User: What is the starting design, and how does it sit on its target, a helix-turn-helix protein from Bradyrhizobium?

Target: MRPRKPAYTLRLLARNVRERRLRKSWTQYDLADETGLRQALVSQVEAEKANPTLRSLHRIASALGVQVAELLLPQGTVLARGTKPAARGGGKKSTKKAGSPAKSRPR

Starting binder: DIDEFLKFVKSLFYELKDFMKNYPGYDDYVKKFFSMMEEVKKAEGEERIKKIKKLLEFLDEVLKEIEKQNQ

Predicted starting complex, target first:
């Protein structure tokens, strides 16, 4: 039996996902398509009714261009990164995330 | 509420644990996860946020390894 995830964090997740999705002018179907998740799961996440897996969270965060931590913490907790430049609004970040892999930092 | 957040994260790790219990290094993954959980509990403020990001990055790396092995 999967333990139920805490309601407080599910609420933060729902709010963060919805707000970031809407900033991209995406429907829940658009987010589902970008993530490869079922639309029903996306809807349940935003309704605070899902029990999401890490894979689902990672896919959602990647599609929205944020870190998983930004989805699970109060808004503004992880904002010291300038995470709000002009959002591209392209909706699709090409079929592949060609961004530099976070390989060994040259430090 | 940090305790509820950590319960959420632990639930995420348990789901991964089930998929990797037969993997080499399984015990090391488990030990590292719980060590990082403790670091988050002890930290406060911005240090706690940084440790939370590291913890979630660790889970993401574990997930990617599972996906690689199970393609």
């Amino acid at each position: 039996m999967r333990p139920r995830k805490p309601a407080y964090t599910l609420r933060l997740l729902a709010r963060n996902v919805r707000e970031r999705r809407l900033r991209k002018s995406w429907t829940q179907y658009d987010l589902a398509d970008e993530t490869g998740l079922r639309q029903a799961l996306v809807s349940q996440v935003e309704a605070e009714k899902a029990n999401p897996t890490l894979r689902s969270l990672h896919r959602i965060a990647s599609a929205l261009g944020v870190q998983v931590a930004e989805l699970l913490l109060p808004q503004g907790t992880v904002l010291a990164r300038g995470t709000k430049p002009a959002a591209r609004g392209g909706g699709k970040k090409s079929t592949k995330k060609a961004g530099s892999p976070a390989k060994s930092r040259p430090r | 509420d940090i305790d509820e957040f950590l319960k959420f994260v632990k639930s995420l790790f348990y789901e991964l644990k089930d998929f990797m219990k037969n993997y080499p290094g399984y015990d090391d993954y488990v030990k590292k996860f719980f060590s990082m959980m403790e670091e988050v509990k002890k930290a406060e403020g911005e240090e706690r946020i940084k440790k939370i990001k590291k913890l979630l990055e660790f889970l993401d790396e574990v997930l990617k390894e599972i996906e690689k092995q199970n393609q």

Model: This 71-residue minibinder docks through helices 1 and 3. Its Phe8, Leu12 and Leu56 cover a hydrophobic target patch including Leu54, Leu57, Val68 and Leu72. Binder Asp60 hydrogen-bonds to target His58, and binder Glu15 and Glu67 form salt bridges with target Lys5 and Arg55, respectively. All structures and effects here come from computer prediction, not measurement.

User: Does a binder with leucine 16 to phenylalanine and leucine 59 to isoleucine outperform the start?

Model: No, it is predicted to underperform. Both positions only graze target Leu54, before and after. The pose shifts, and binder Phe8 loses target Pro6 and Leu57, perhaps because the reshaped side chains alter helix packing. The start remains the incumbent, the best design so far, on which each round builds.

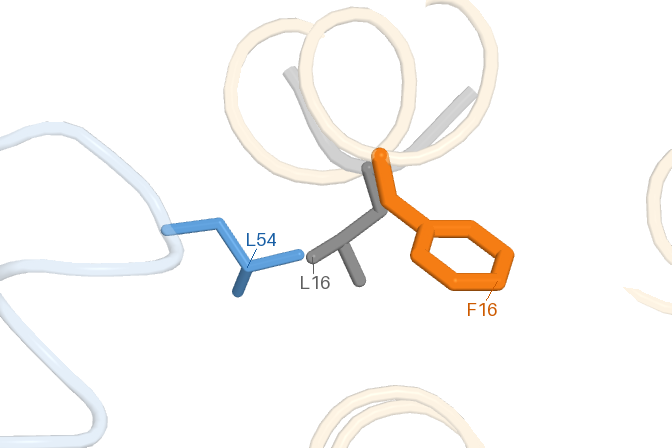
Leucine 16 to phenylalanine beside target Leu54, with the old binder laid onto the new pose; old side chains are gray, new ones orange and target residues blue. In every panel, a dashed line is a polar contact in that particular model; some don't hold up in repeat predictions, and the text doesn't count them.

User: Do phenylalanine 8 to isoleucine and leucine 12 to arginine damage the interface?

Model: Yes, binding likely suffers badly, and no reliable pose emerges. Phe8 ordinarily covers target residues including Pro6, Thr9 and Leu72, and Leu12 meets target Leu54 and Leu57. Shrinking one and charging the other plausibly spoils this hydrophobic center, though their effects cannot be separated.

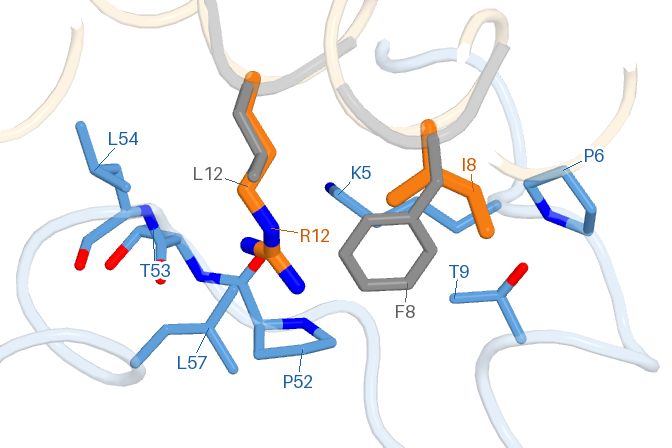
Phenylalanine 8 to isoleucine and leucine 12 to arginine, laid onto the earlier pose near target Pro6, Thr9, Leu54 and Leu57.

User: What happens with aspartate 1 to serine and isoleucine 2 to leucine?

Model: Predicted binding improves, making this the incumbent. Ser1 only brushes target Tyr8, which Asp1 packs against, and neither residue at position 2 makes lasting contact. The contacts don't explain the gain.

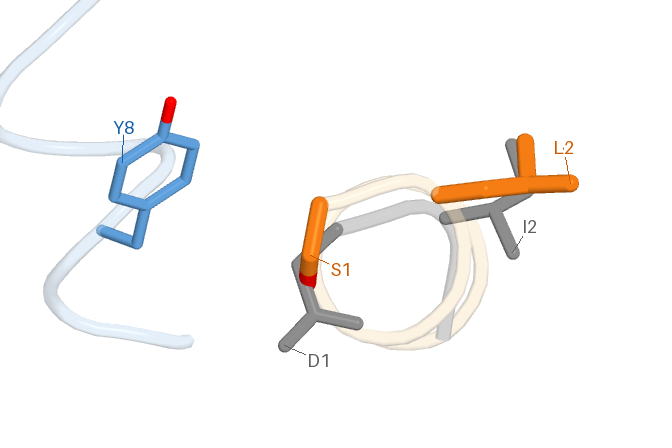
Aspartate 1 to serine and isoleucine 2 to leucine, with target Tyr8.

User: Might glutamate 57 to isoleucine bind more poorly?

Model: Yes, much poorer binding is expected. Glu57 has no stable target contact, and Ile57 just skims target Gln67. Elsewhere, binder Glu4 loses target Tyr8 and binder Phe5 loses target Leu73, suggesting an indirect effect on how the helices sit.

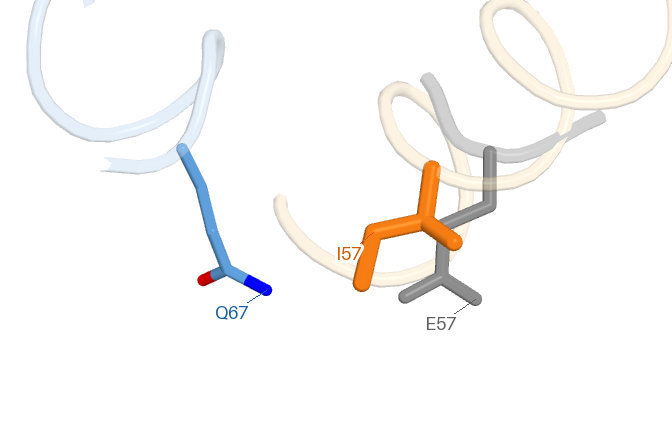
Glutamate 57 to isoleucine, with target Gln67.

User: Do aspartate 60 to glutamate and glutamate 67 to aspartate beat the incumbent?

Model: Yes, the pair is predicted to beat it and carries forward. Glu60 keeps the hydrogen bond to target His58 and also reaches target Val68, packing against it and hydrogen-bonding to its backbone. Asp67 preserves the salt bridge to target Arg55. Glutamate's extra reach may help, but neither mutation is tested alone.

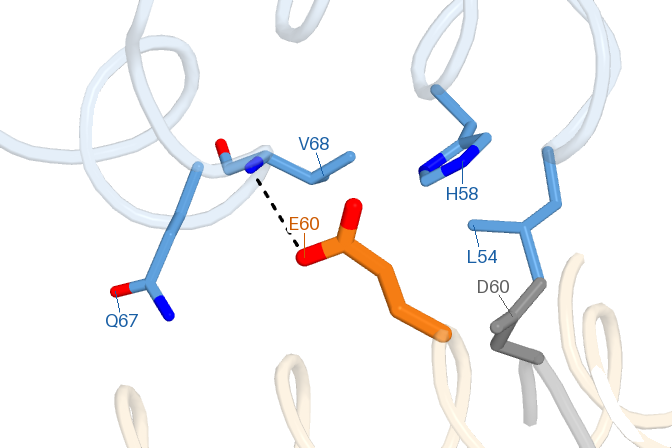
Aspartate 60 to glutamate, with target His58 and Val68.

User: Can you tell me whether phenylalanine 8 to tryptophan harms the interface?

Model: Binding likely holds about level, so the incumbent stays. Trp8 retains the packing on target Pro6, Thr9, Leu57 and Leu72 and adds a hydrogen bond to target Asn51. Binder Leu12 loses target Leu57, however, which may offset that.

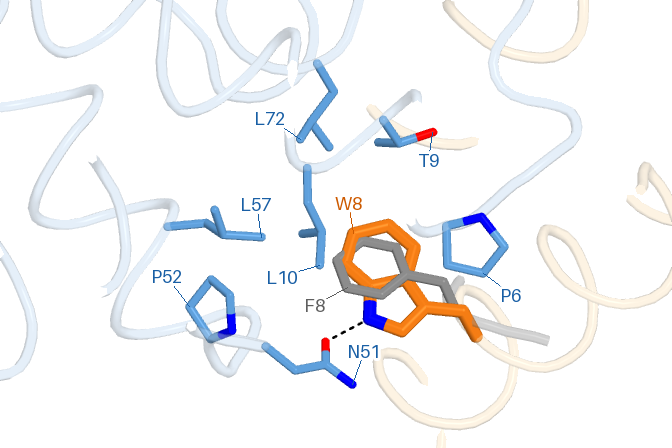
Phenylalanine 8 to tryptophan among target Pro6, Thr9, Asn51, Leu57 and Leu72.

User: What if we go with leucine 16 to phenylalanine alone?

Model: Predicted binding gets weaker. Either side chain packs on target Leu54, so the contacts give no clear cause. Since round 1 also includes this mutation and loses ground, the ring may simply fit less well than leucine.

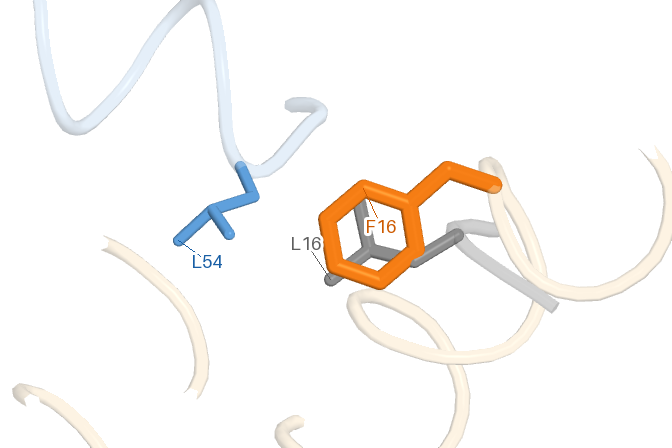
Leucine 16 to phenylalanine, with target Leu54.

User: Would you expect poorer binding from glutamate 4 to proline?

Model: No, it should bind better, and it becomes the incumbent. Both residues pack on target Pro6. Proline is often tolerated in a helix's first turn, and its rigid, nonpolar ring may suit that neighbor better than a flexible acid.

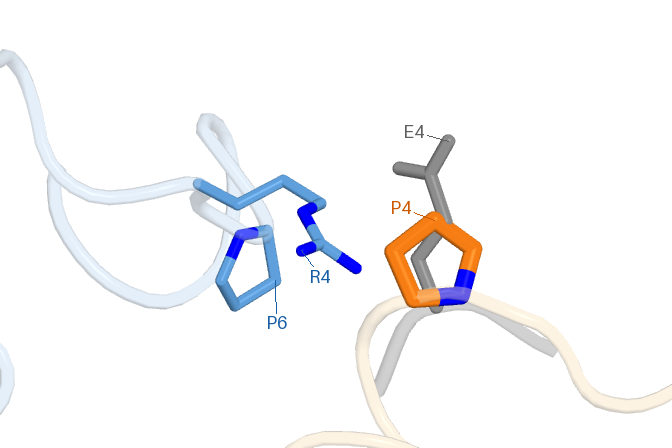
Glutamate 4 to proline, with target Arg4 and Pro6.

User: Does the variant with leucine 56 to arginine and lysine 64 to valine outperform that?

Model: No, it is predicted to fall far short, with no dependable docking. Leu56 packs on target Ala69 and Leu72, whereas Lys64 hardly reaches target His58. A charge against that nonpolar surface is the likelier culprit, though valine also favors helices less than lysine does.

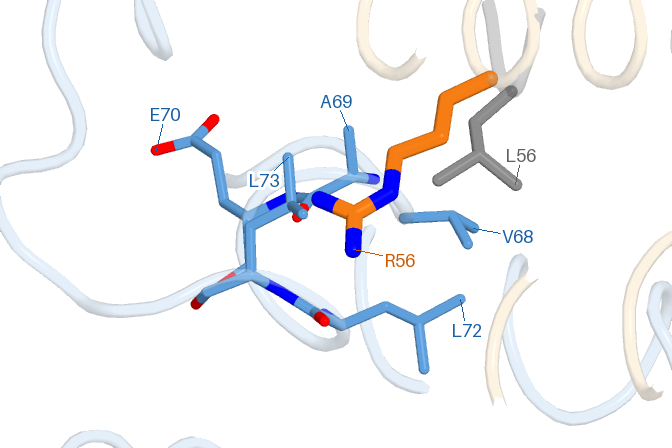
Leucine 56 to arginine, laid onto the earlier pose near target Ala69 and Leu72.

User: Do lysine 53 to asparagine and glutamate 57 to aspartate hurt the interface?

Model: Yes, binding likely suffers greatly, and the pose becomes uncertain. Lys53 and Glu57 make only glancing contact with target Ala69 and Gln67, respectively, so lost contacts explain little. Both replacements are poorer helix formers and may destabilize helix 3.

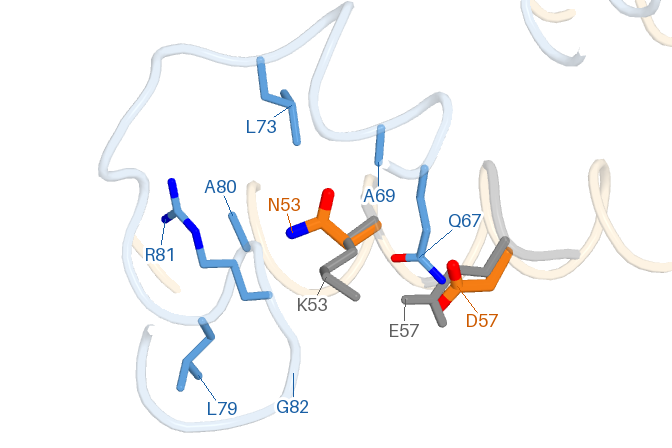
Lysine 53 to asparagine and glutamate 57 to aspartate, laid onto the earlier pose near target Gln67 and Ala69.

User: What happens to binding with serine 11 to arginine and aspartate 67 to methionine?

Model: It improves in the prediction, and both mutations carry forward. Arg11 hydrogen-bonds to target Asn51, where Ser11 has no lasting partner. Met67 gives up the salt bridge with target Arg55 and packs on target His58, as binder Glu60 and Lys64 now do. Either mutation could account for the gain.

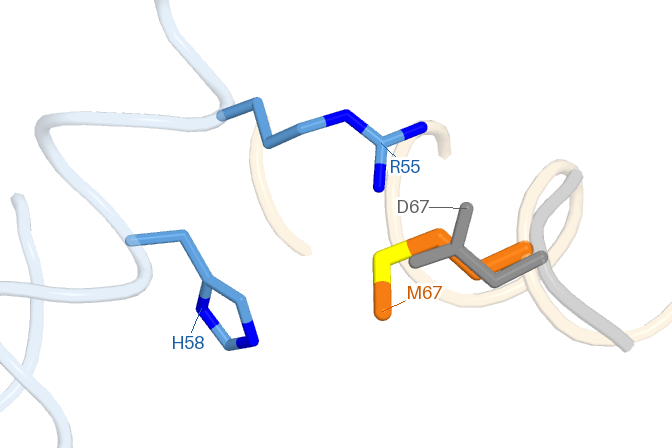
Aspartate 67 to methionine, with target Arg55 and His58.

User: Might phenylalanine 8 to glutamate with leucine 59 to lysine weaken binding?

Model: Yes, far weaker binding is expected, with no trustworthy pose. Glutamate replaces the ring packed on target Pro6, Thr9 and Leu72, and burying a charge there is probably costly. Leu59 scarcely meets target Leu54, but lysine there could disturb the binder's own packing.

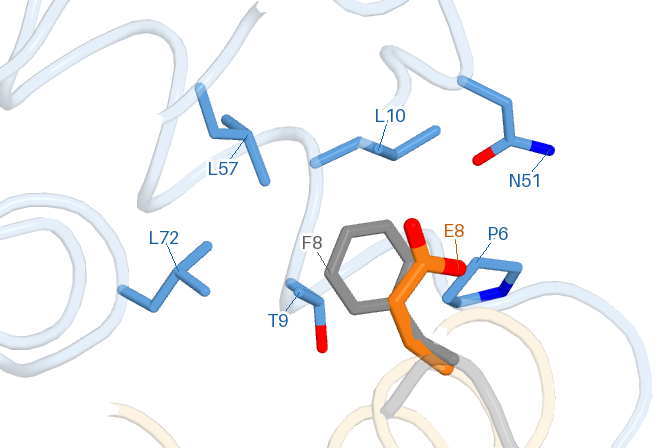
Phenylalanine 8 to glutamate, laid onto the earlier pose near target Pro6, Thr9 and Leu72.

User: Do proline 4 to aspartate and arginine 11 to asparagine outdo the incumbent?

Model: No, they are predicted to do worse. Asp4 loses the packing on target Pro6, and the shorter Asn11 loses the hydrogen bond to target Asn51. Both losses may contribute.

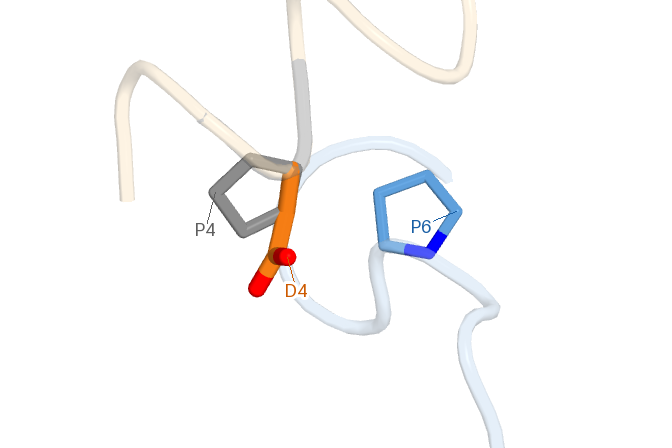
Proline 4 to aspartate beside target Pro6, with the old binder laid onto the new pose.

User: Is the interface damaged by tyrosine 14 to alanine and phenylalanine 19 to glutamate?

Model: No, binding likely holds about steady, and the incumbent stands. Neither aromatic residue has a stable target contact, nor does Ala14. Glu19 adds a salt bridge to target Arg55, but exposed ion pairs compete with water and may add little.

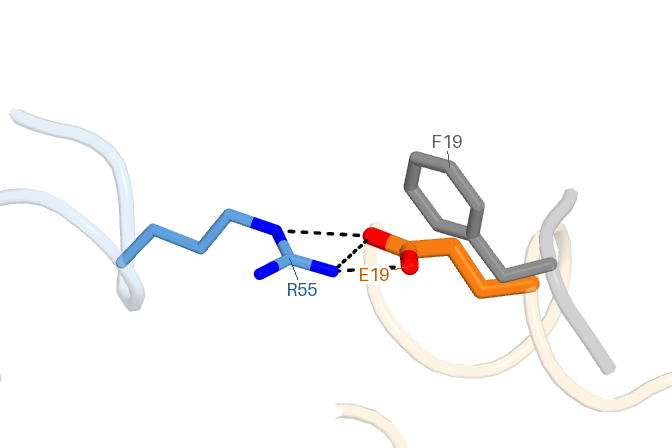
Phenylalanine 19 to glutamate, with target Arg55.

User: What comes of aspartate 3 to glutamine and lysine 64 to isoleucine?

Model: Predicted binding is roughly unchanged, so neither is kept. Position 3 stays clear of the target, and Ile64 packs on target His58 as Lys64 does, suggesting that this contact needs no charge.

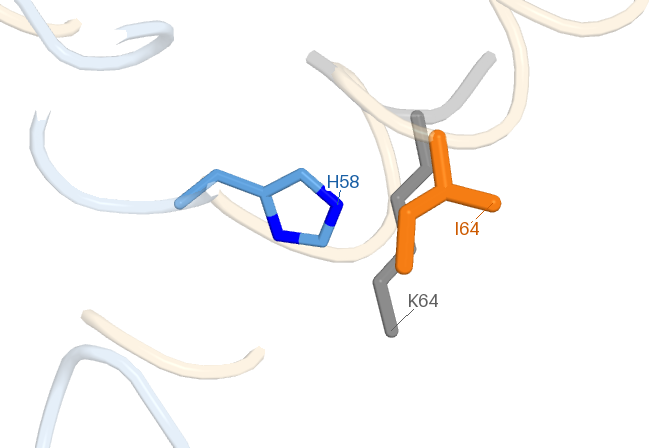
Lysine 64 to isoleucine, with target His58.

User: Might proline 4 to tryptophan and glutamate 15 to proline bind more poorly?

Model: Yes, poorer binding is expected. Trp4 packs on target Ala7 and Thr9 instead of Pro6. Pro15 loses glutamate's packing on target Thr53 and its hydrogen bond to the target Leu54 backbone, and a mid-helix proline may also distort helix 1.

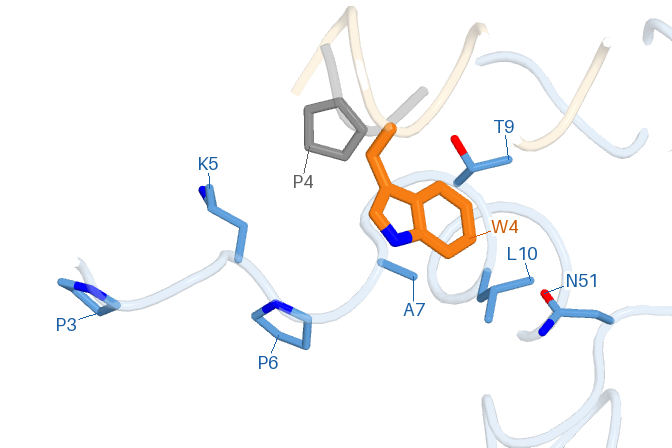
Proline 4 to tryptophan, with target Pro6, Ala7 and Thr9.

User: Which design is best overall, and what does this target want?

Model: The round 11 design is predicted to bind far better than the start, with a confidently modelled interface. It carries Ser1, Leu2, Pro4, Arg11, Glu60 and Met67.

Final binder: SLDPFLKFVKRLFYELKDFMKNYPGYDDYVKKFFSMMEEVKKAEGEERIKKIKKLLEFLEEVLKEIMKQNQ

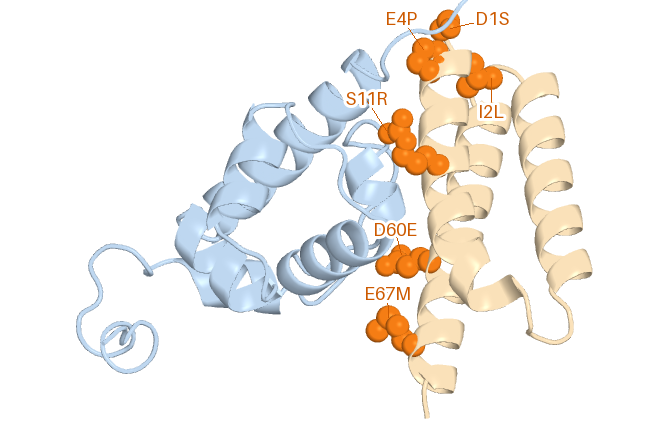
The final complex, with the target pale blue, the binder pale orange and side chains differing from the start as orange spheres.

The predictions favor a hydrophobic center: an aromatic ring at binder position 8 against target Pro6, Thr9 and Leu72, leucines at 12 and 16 against target Leu54, and leucine at 56 against target Ala69 and Leu72. Around it, they favor binder Pro4 on target Pro6 and long polar side chains that reach hydrogen-bond partners: Arg11 to target Asn51, Glu15 to the target Leu54 backbone, and Glu60 to target His58 and the Val68 backbone. Binder positions 64 and 67 can offer nonpolar packing to target His58, while a salt bridge to target Arg55 appears dispensable.

They disfavor charges in the hydrophobic center, phenylalanine at 16, poor helix formers within the binding helices, and replacing binder Glu57 despite its marginal contact. Much of this rests on paired mutations, so individual contributions remain uncertain.